# Editing an antibody Fv against a phosphoribosyltransferase domain protein

A glutamate on a helix marked the binding site on this target, a phosphoribosyltransferase domain-containing protein from the TACK group of archaea. The site also took in a neighbouring phenylalanine and the target's N-terminal strand.

Target sequence: MVVDLEFISPSWDEIFDMCLEGANKIQGLGINFDMMIALSRGGLVPGRIISDLLEISDIIILNVKYYLGIGKRADKPRITEFVRTSISSKNVLVVDDVVDSGESIKATIEYLRSFNPRTLKVFTLHVKPHRIFNPDIYIKETGAWIIYPWELLECFKELEYRGFNVDQIAEQTGLKKEVLHKVKRLYEGRREKEQV

Starting Fv: VH: QVQLVQSGGGLVQPGGSLRVSCAASGFKSKKRRLDWVRQAPGKGFEWVGRSRRKSSDFTTEYAASVRGRFTISRHTSEDLLYLELNTVKTEDTAVYFCARLMIMANDNGGLHTQFAIWGQGTMVTVSS VL: DIQMTQSPSSVSASVGDRVIITCRASQGIKRNLAWYQQKPGRAPRLLIYDTVYLLSGVPSRFSGRGSGTEFTLTINSLQPEDFATYYCQQRNSDHFTFGGGTKVEIK

Predicted starting complex, target first:
């Protein structure tokens, strides 16, 4: 049956422009931020750009999967203590790419607030319409399937699994076929070696 | 409601020029690839060309039979797609359709695209 | 170019008959095949995509099957409204090609 599905694929230039707009809005809060937490993995690229634009050099990368779930249990108390001592009484900026449902980021922010930072503010590039968490600053709201330039392989694999070929992906996303073919060749070369 | 409504067409002499128009409604045309397909009287279909979406800079592609003679363009603020037929030949006589690919999902969540929306067709007759 | 060959070119049948239309591709196209119905003076109507899946609103008497190079459209109990010309179309590549058509005539 026909489905109402839309894709957007921001270019690297569009991402930088969104980060510039974000940096201006964050600066407008009047807070002198001591450090940043970039939520892994989506927050890594926008976090790095915002870090440069706002001159925030102290960055912690927080892997929500490790915090909330399966991981080395012996390391969890040490990681928790490191995060606590790093952010207590500090002005902290948290960066991610998008708030989808918002459940994961809500739990993460509650966890970080339990360590008593002086200020905790959240920035994302995008938000989805039916989210249960509102970042302090975001740039755009969209219901579209977002294909960020740093996740092309992941998106290619998902769309290929769903039944699209390279032509259909380019057709629907606007991504260049040449780039998609390069990503496809890289991925398929690894898969063939793994079967040997 | 997603629709394609065509206008233009008619009689043109060999070597002449003609423009066919396709108006999109119910969707933002700049976000979608749009294609032209033709059908000669009593014959099957031949793909003619396409205009890719704005994120692909509206780049165009053409069938070999019309390349260099036909031009596809858009008027994005009016949601119009144009096919300009130049240096026409008698074998260009056909009904010209604009068409749009739609996304379909099957019961297993598989995604596919196909021409589910067509304009009503515009007759172009090349005759001296 | 992938050439699509349809057979028969026409068929005469009675209401209630089973009609089978065949489409052959000049090279493998996996399941990348669609079927269209066209009535005189009208745009084609998509019936089946990806060889087997009916578009919403298409009666269940229509079915498709095949893979690779051989494909069929079956109308299990022909109705008066099924009088039309039927076309297959491959989309294995962006250079779409169509079969020559099969005209179904009702006696």
């Amino acid at each position: 049956m026909v489905v109402d599905l839309e894709f957007i694929s921001p270019s690297w230039d569009e991402i930088f422009d969104m980060c510039l707009e974000g940096a201006n809005k964050i600066q407008g809060l009047g807070i002198n931020f001591d450090m940043m937490i970039a939520l892994s993995r989506g927050g890594l690229v926008p976090g790095r750009i915002i870090s440069d634009l706002l001159e925030i050099s102290d960055i912690i990368i927080l892997n929500v999967k490790y915090y909330l779930g399966i991981g080395k249990r012996a390391d969890k108390p040490r990681i928790t203590e490191f995060v606590r001592t790093s952010i207590s009484s500090k002005n902290v900026l948290v960066v991610d790419d998008v708030v989808d449902s918002g459940e994961s980021i809500k739990a993460t922010i509650e966890y970080l607030r339990s360590f008593n930072p002086r200020t905790l503010k959240v920035f994302t590039l995008h938000v989805k319409p039916h989210r249960i968490f509102n970042p302090d600053i975001y740039i755009k709201e969209t219901g579209a399937w977002i294909i960020y330039p740093w996740e092309l392989l992941e998106c290619f694999k998902e769309l290929e699994y769903r039944g699209f070929n390279v032509d259909q992906i380019a057709e629907q996303t606007g991504l260049k076929k040449e780039v998609l073919h390069k990503v496809k060749r890289l991925y398929e070369g690894r898969r063939e070696k793994e079967q040997v | 409601q997603v629709q394609l409504v065509q206008s233009g067409g008619g009689l043109v002499q060999p070597g002449g020029s003609l423009r066919v128009s396709c108006a999109a409604s119910g969707f933002k045309s700049k976000k979608r690839r749009l294609d032209w397909v033709r059908q000669a009287p009593g014959k099957g279909f031949e793909w003619v060309g396409r205009s890719r979406r704005k994120s692909s800079d509206f780049t165009t592609e053409y069938a070999a039979s019309v390349r260099g003679r036909f031009t596809i363009s858009r008027h994005t603020s009016e949601d119009l797609l144009y096919l300009e037929l130049n240096t026409v030949k008698t074998e260009d006589t056909a009904v010209y359709f604009c068409a749009r690919l739609m996304i379909m999902a099957n019961d297993n969540g598989g995604l596919h695209t196909q021409f589910a929306i067509w304009g009503q067709g515009t007759m172009v007759t090349v005759s001296s | 170019d992938i050439q699509m060959t349809q057979s028969p070119s026409s068929v005469s049948a009675s209401v209630g008959d089973r009609v089978i239309i065949t489409c052959r591709a000049s090279q493998g196209i996996k399941r990348n095949l669609a079927w269209y119905q066209q009535k005189p003076g009208r745009a084609p109507r998509l019936l089946i995509y990806d060889t087997v899946y009916l578009l919403s609103g298409v009666p269940s008497r229509f079915s498709g099957r095949g893979s690779g190079t051989e494909f069929t459209l079956t109308i299990n109990s022909l109705q008066p409204e099924d009088f039309a010309t039927y076309y297959c179309q491959q989309r294995n590549s962006d250079h779409f090609t169509f079969g020559g058509g099969t005209k179904v005539e009702i006696k």

Numbering runs sequentially along each chain. All structures and outcomes here came from computation and, however plausible, have not been checked by experiment.

In the starting design, CDR-H3 lay along the target's N-terminal strand and reached its Arg162 and Phe164. The target's glutamate, Glu171, touched heavy-chain Arg33, Leu101 and Thr113 and formed a salt bridge with light-chain Arg91. Each variant was compared with the best design so far, the incumbent.

## Heavy-chain I103V

I103V ranked higher than the starting design and became the incumbent. In CDR-H3, isoleucine had made a backbone hydrogen bond with the target's Val3. The pose shifted with valine, which bonded to the target's Leu5 instead and still packed against Leu5 and Gln172.

Heavy-chain Arg33 and Arg100 gained salt bridges to the target's Glu171 and Asp4, while heavy-chain Lys31 lost its bridge to Glu6. The smaller side chain may have let the loop settle into a better register along the strand.

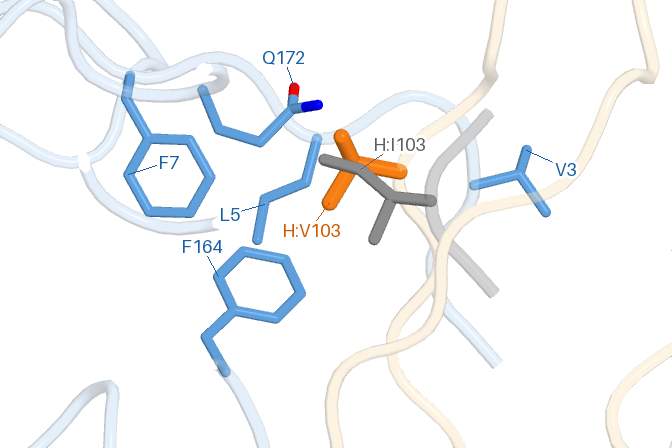
Heavy-chain I103V near the target's Val3, Leu5 and Gln172, with the old side chain gray, the new one orange and target residues blue. Only one of the repeated predictions is pictured each time, with dashes for its possible hydrogen bonds; the text follows the consensus of the predictions, so the two can differ.

## Heavy-chain K54E/S55T/G110M

With K54E/S55T/G110M, predicted binding improved, and all three edits were carried forward. In CDR-H2, neither lysine nor glutamate at 54 made steady contact, and Thr55 repeated serine's contacts with the target's Gly174 and Lys176. In CDR-H3, Gly110 had only grazed the target's Arg162, whereas methionine packed against it. Covering the arginine's aliphatic stem could have helped, but no edit was tested alone.

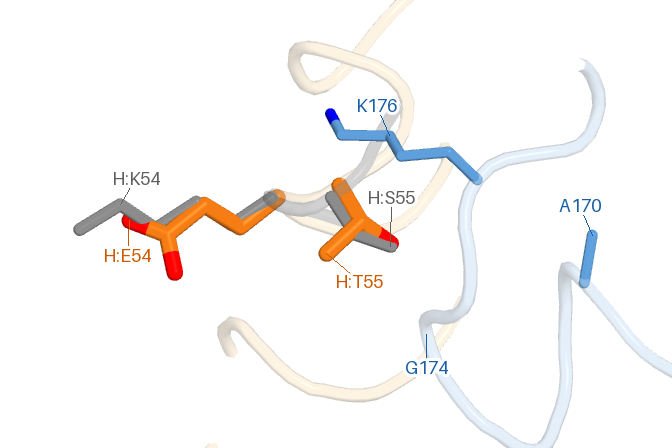
Heavy-chain S55T and K54E near the target's Ala170, Gly174 and Lys176.

## Heavy-chain T113F

T113F was predicted to destabilize the complex and was dropped. The CDR-H3 threonine had packed against the target's Phe164, and the new ring added Gln168. However, heavy-chain Val103 lost its backbone bond to the target's Asp4 and its contact with Phe7, suggesting that the bulk disturbed the rest of the loop.

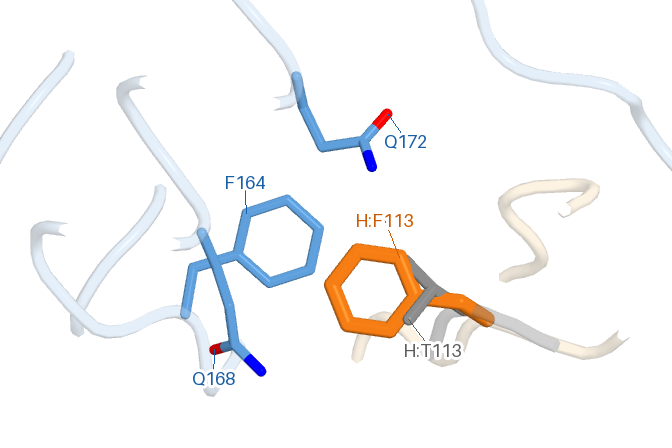
Heavy-chain T113F beside the target's Phe164, Gln168 and Gln172.

## Heavy-chain M102V

M102V left predicted binding essentially unchanged, so the incumbent stayed. Methionine in CDR-H3 had rested on the target's Val3 and Asp4, while the shorter valine reached only Asp4. The Val3 contact seemed dispensable, or was offset by heavy-chain Val103 newly touching the target's Phe164.

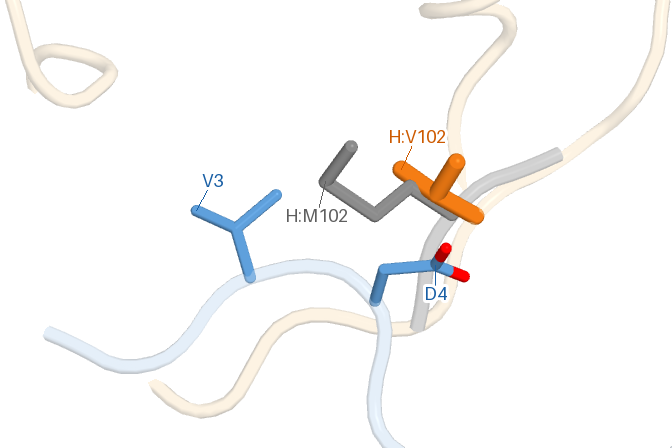
Heavy-chain M102V beside the target's Val3 and Asp4.

## Heavy-chain L111F

L111F ranked about level with the incumbent and was not kept. Like leucine, the CDR-H3 phenylalanine made a backbone bond with the target's Arg162 and packed against Arg162 and Phe164. It also reached a hydrophobic patch of Leu5, Phe7, Trp145 and Leu159. Meanwhile heavy-chain Val103 lost its backbone bond to the target's Asp4, so poorer strand pairing may have cancelled the extra burial.

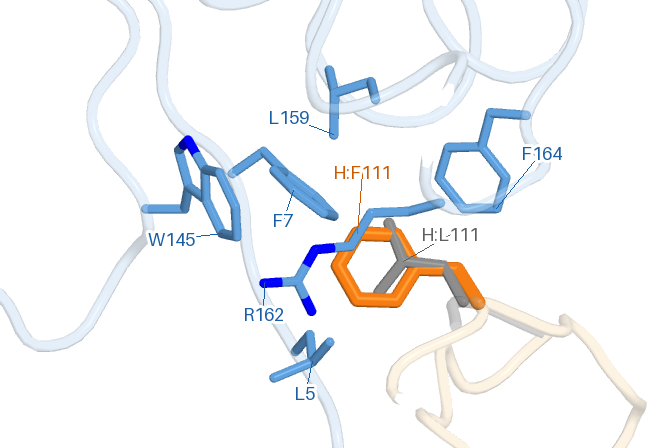
Heavy-chain L111F among the target's Leu5, Phe7, Trp145, Leu159, Arg162 and Phe164.

## Heavy-chain T55S/M104L/L111F

Predicted affinity stayed about the same with T55S/M104L/L111F, and the incumbent remained. Ser55 kept threonine's contacts, Leu104 in CDR-H3 packed on the target's Val2 where methionine had touched Val3, and Phe111 again filled the hydrophobic patch. Heavy-chain Val103 and Ala105 lost backbone bonds to the target's Asp4 and Val2, possibly the same trade of pairing for packing.

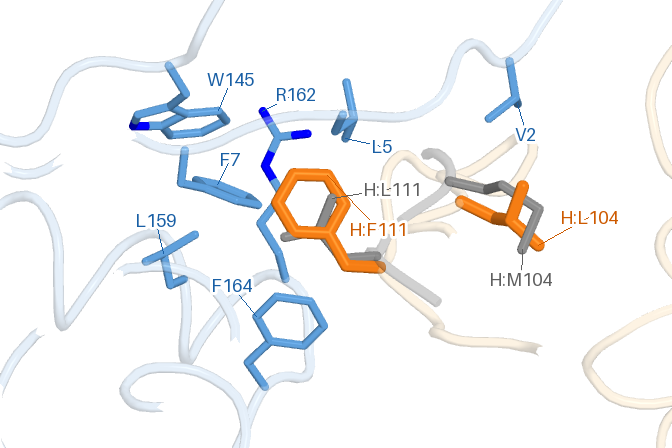
Heavy-chain L111F and M104L near the target's Val2, Leu5, Phe7, Trp145 and Phe164.

## Heavy-chain R53K/L111F/T113F

R53K/L111F/T113F ranked far lower and was discarded. Arg53 in CDR-H2 had hydrogen-bonded to the backbone of the target's Glu171 and Gln172, but lysine held only Gln172. Both new rings broadened their packing around the target's Phe164, while light-chain Asp94 came close to the like-charged Glu171. T113F had been unfavorable alone and probably contributed, though the loss could not be apportioned.

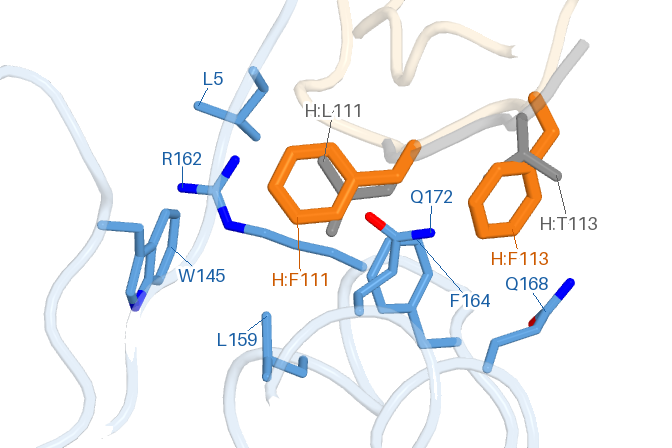
Heavy-chain L111F and T113F near the target's Trp145, Arg162, Phe164, Gln168 and Gln172.

## Heavy-chain R53K

R53K alone reduced predicted binding, and arginine stayed. Lysine kept the charge and, this time, the bonds to the backbone of the target's Glu171 and Gln172, but its packing moved from Glu171 to Gln172. Heavy-chain Thr55 also lost its bond to the target's Lys176. Arginine's longer reach and flat guanidinium group may have fitted this helix end better.

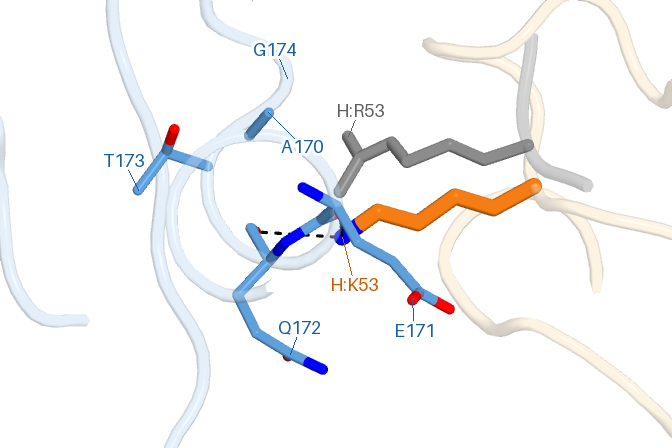
Heavy-chain R53K beside the target's Glu171, Gln172 and Gly174.

## Heavy-chain A105L

A105L was predicted to stabilize the complex and became the incumbent. The CDR-H3 alanine had offered only a backbone bond to the target's Val2. Leucine preserved it and added hydrophobic packing on the same residue, and heavy-chain Asp107 now bonded to and packed against the target's Met1. The larger side chain plausibly helped fasten the end of the strand.

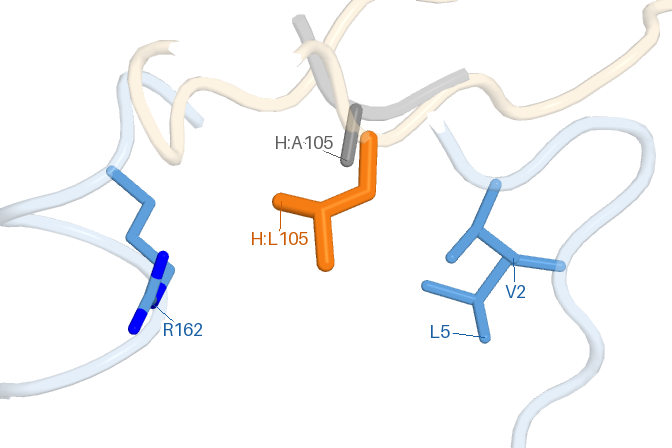
Heavy-chain A105L near the target's Val2, Leu5 and Arg162.

## Heavy-chain L111M/I117N with light-chain Y49W

Predicted affinity was much lower for heavy-chain L111M/I117N with light-chain Y49W, and none was retained. Met111 kept leucine's contacts and added the target's Trp145 and Leu159. Asn117 gave up isoleucine's glancing contact with the target's Asp4, and the framework Trp49 packed on Met1 as tyrosine had. Heavy-chain Arg53 lost its bond to the target's Glu171 but gained others, so the contacts did not readily explain so large a drop.

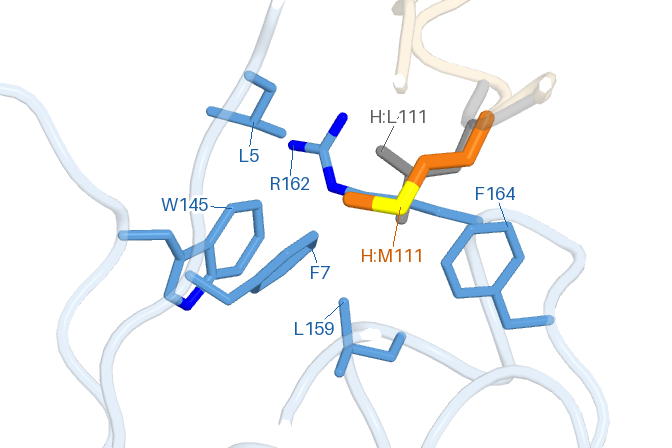
Heavy-chain L111M among the target's Phe7, Trp145, Leu159, Arg162 and Phe164.

## Heavy-chain R53M

R53M ranked lower and was set aside. Methionine packed against the target's Glu171 and Gln172 but could not donate arginine's hydrogen bonds to their backbone. Strand pairing by heavy-chain Val103 and Leu105 also suffered. Together with the lysine result, this suggested that neither a greasy chain nor a positive charge was enough.

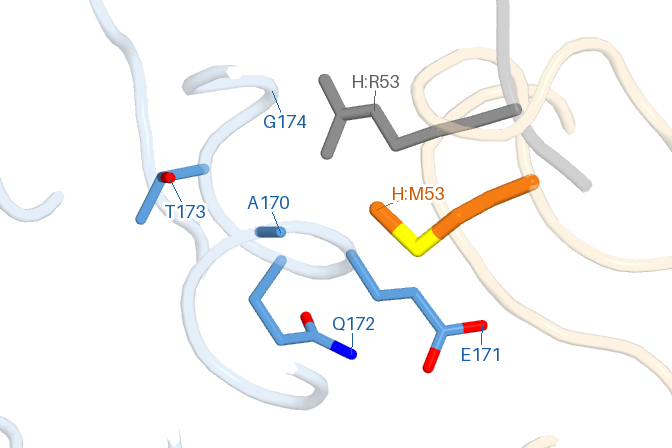
Heavy-chain R53M beside the target's Glu171, Gln172 and Gly174.

## Heavy-chain D107E/L111F/T113D

D107E/L111F/T113D lowered predicted affinity, leaving the incumbent in place. Glu107 lost aspartate's hold on the target's Met1, and Phe111 entered the hydrophobic patch as before. Asp113 gave up threonine's packing on the target's Phe164 and only brushed Gln168 and Gln172. Heavy-chain Arg33 also lost its salt bridge to the target's Glu171. Since L111F had been neutral earlier, the acidic edits were the likelier causes.

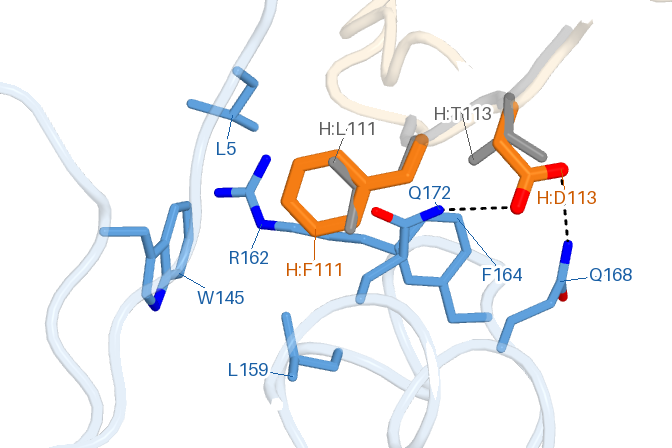
Heavy-chain L111F and T113D near the target's Trp145, Arg162, Phe164, Gln168 and Gln172.

## Heavy-chain R53K with Leu105 present

Tried on the newer incumbent, R53K again ranked lower and was dropped. Lysine bonded to and packed on the target's Gln172, losing arginine's contacts with Glu171 and Gly174. Heavy-chain Leu105 also slipped off the target's Val2, hinting that this arginine helped position the whole interface.

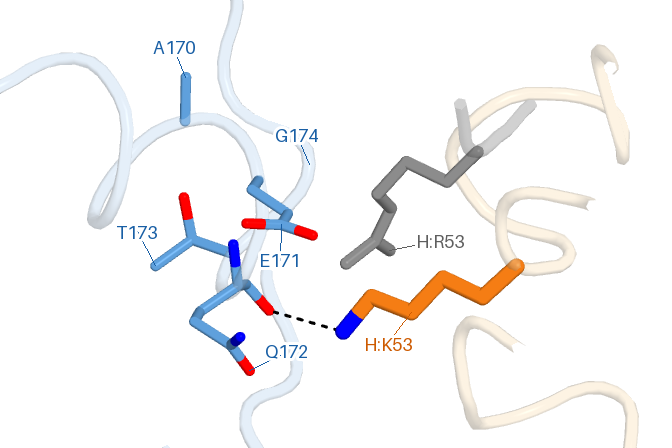
Heavy-chain R53K near the target's Glu171, Gln172, Thr173 and Gly174.

## Heavy-chain V103L

Predicted binding was reduced by V103L, so valine stayed. Leucine extended the packing to the target's Phe7 and Phe164 and kept the backbone bond with Leu5, but lost the one with Asp4. Heavy-chain Leu105, Leu111 and Thr113 each gave up packing as well. Valine had now outranked both isoleucine and leucine, which suggested that space here was tight.

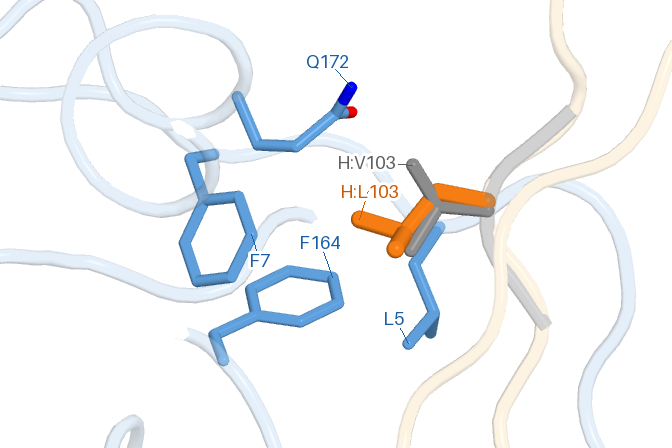
Heavy-chain V103L among the target's Leu5, Phe7, Phe164 and Gln172.

## Heavy-chain R33H

R33H was predicted to destabilize the complex and was not adopted. The CDR-H1 arginine had packed on the target's Glu171 and formed a salt bridge with it. Histidine, shorter and mostly uncharged, bonded only to that residue's backbone. Heavy-chain Arg50 picked up a bridge to the glutamate, but apparently could not compensate, and heavy-chain Arg53 and Thr55 lost their packing on the target's Gly174.

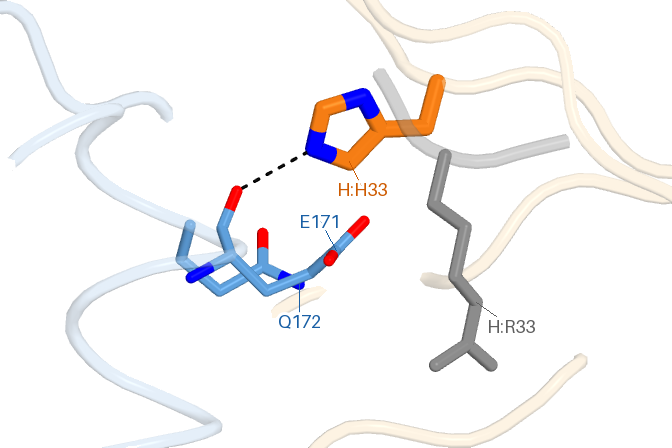
Heavy-chain R33H beside the target's Glu171 and Gln172.

## Heavy-chain R53K/M102V/L105E

R53K/M102V/L105E sharply reduced predicted binding and was discarded. Lys53 let go of the target's Glu171 and Gly174 and bonded to the backbone of Phe7 and Gln172, while Val102 again missed Val3. Glu105 traded leucine's hold on the target's Val2 for a backbone bond with Met1 and a salt bridge with Arg162.

Heavy-chain Val103 returned from the target's Leu5 to Val3, as in the starting register. That slip may have compounded the cost of R53K, although L105E was never tested alone.

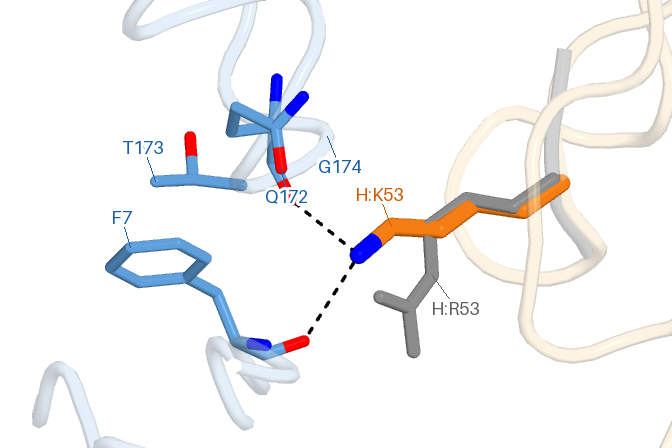
Heavy-chain R53K near the target's Phe7, Gln172, Thr173 and Gly174, with the old binder laid onto the new pose.

## Light-chain R91K

R91K made no appreciable difference to predicted affinity, and the incumbent stood. This CDR-L3 arginine had bridged to the target's Glu171 in the starting design, but by now it made no steady contact, and neither did lysine. The swap probably had little to disturb.

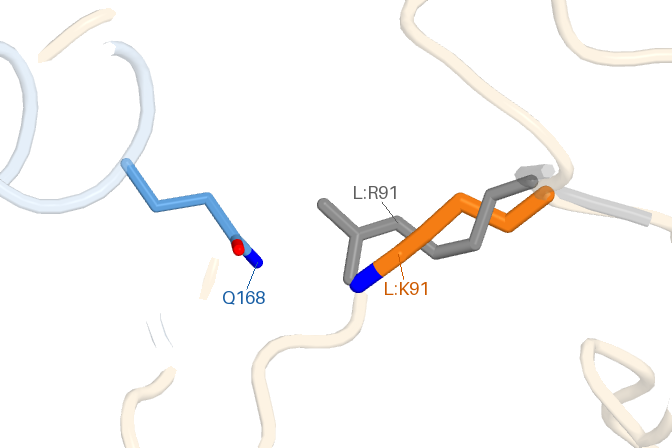
Light-chain R91K near the target's Gln168.

## What the target wants from a binder

The best design carried heavy-chain K54E/S55T/I103V/A105L/G110M. It ranked far higher than the start, and its interface was predicted with confidence.

Final Fv: VH: QVQLVQSGGGLVQPGGSLRVSCAASGFKSKKRRLDWVRQAPGKGFEWVGRSRRETSDFTTEYAASVRGRFTISRHTSEDLLYLELNTVKTEDTAVYFCARLMVMLNDNGMLHTQFAIWGQGTMVTVSS VL: DIQMTQSPSSVSASVGDRVIITCRASQGIKRNLAWYQQKPGRAPRLLIYDTVYLLSGVPSRFSGRGSGTEFTLTINSLQPEDFATYYCQQRNSDHFTFGGGTKVEIK

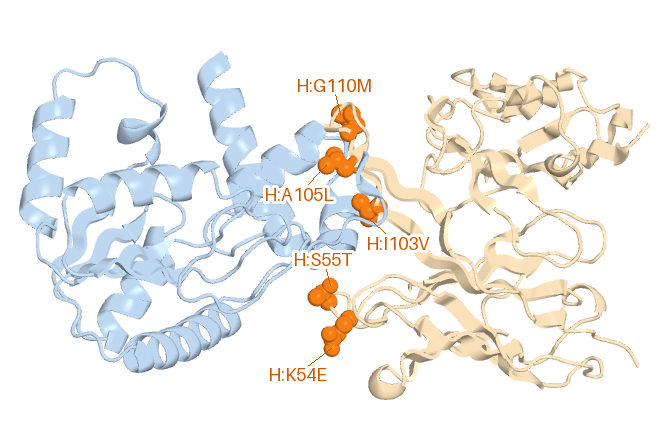
The final complex, with the target pale blue, the binder pale orange and side chains that differ from the start shown as orange spheres.

The predictions favored a CDR-H3 paired with the backbone of the target's N-terminal strand. That called for a compact valine at heavy-chain 103, bonded to the target's Asp4 and Leu5, and a hydrophobic leucine at heavy-chain 105 against Val2. Heavy-chain Met110, Leu111 and the small, uncharged Thr113 covered the target's Arg162 and Phe164.

At the helix end, the predictions favored arginine: heavy-chain Arg33 to pair with the charge of the target's Glu171, and heavy-chain Arg53 to bond to the backbone of Glu171 and Gln172. Heavy-chain Arg52 also bridged to Glu171, and heavy-chain Arg32 and Arg100 to Asp4, although these three were never varied.

The edits to avoid were replacements of heavy-chain Arg33 or Arg53, extra bulk at heavy-chain 103 or 113 and, less certainly, acidic side chains at heavy-chain 105 or 113. Deeper packing at heavy-chain 111 brought no predicted gain. Added contact seemed to pay only when the strand pairing and the hold on the target's Glu171 survived it.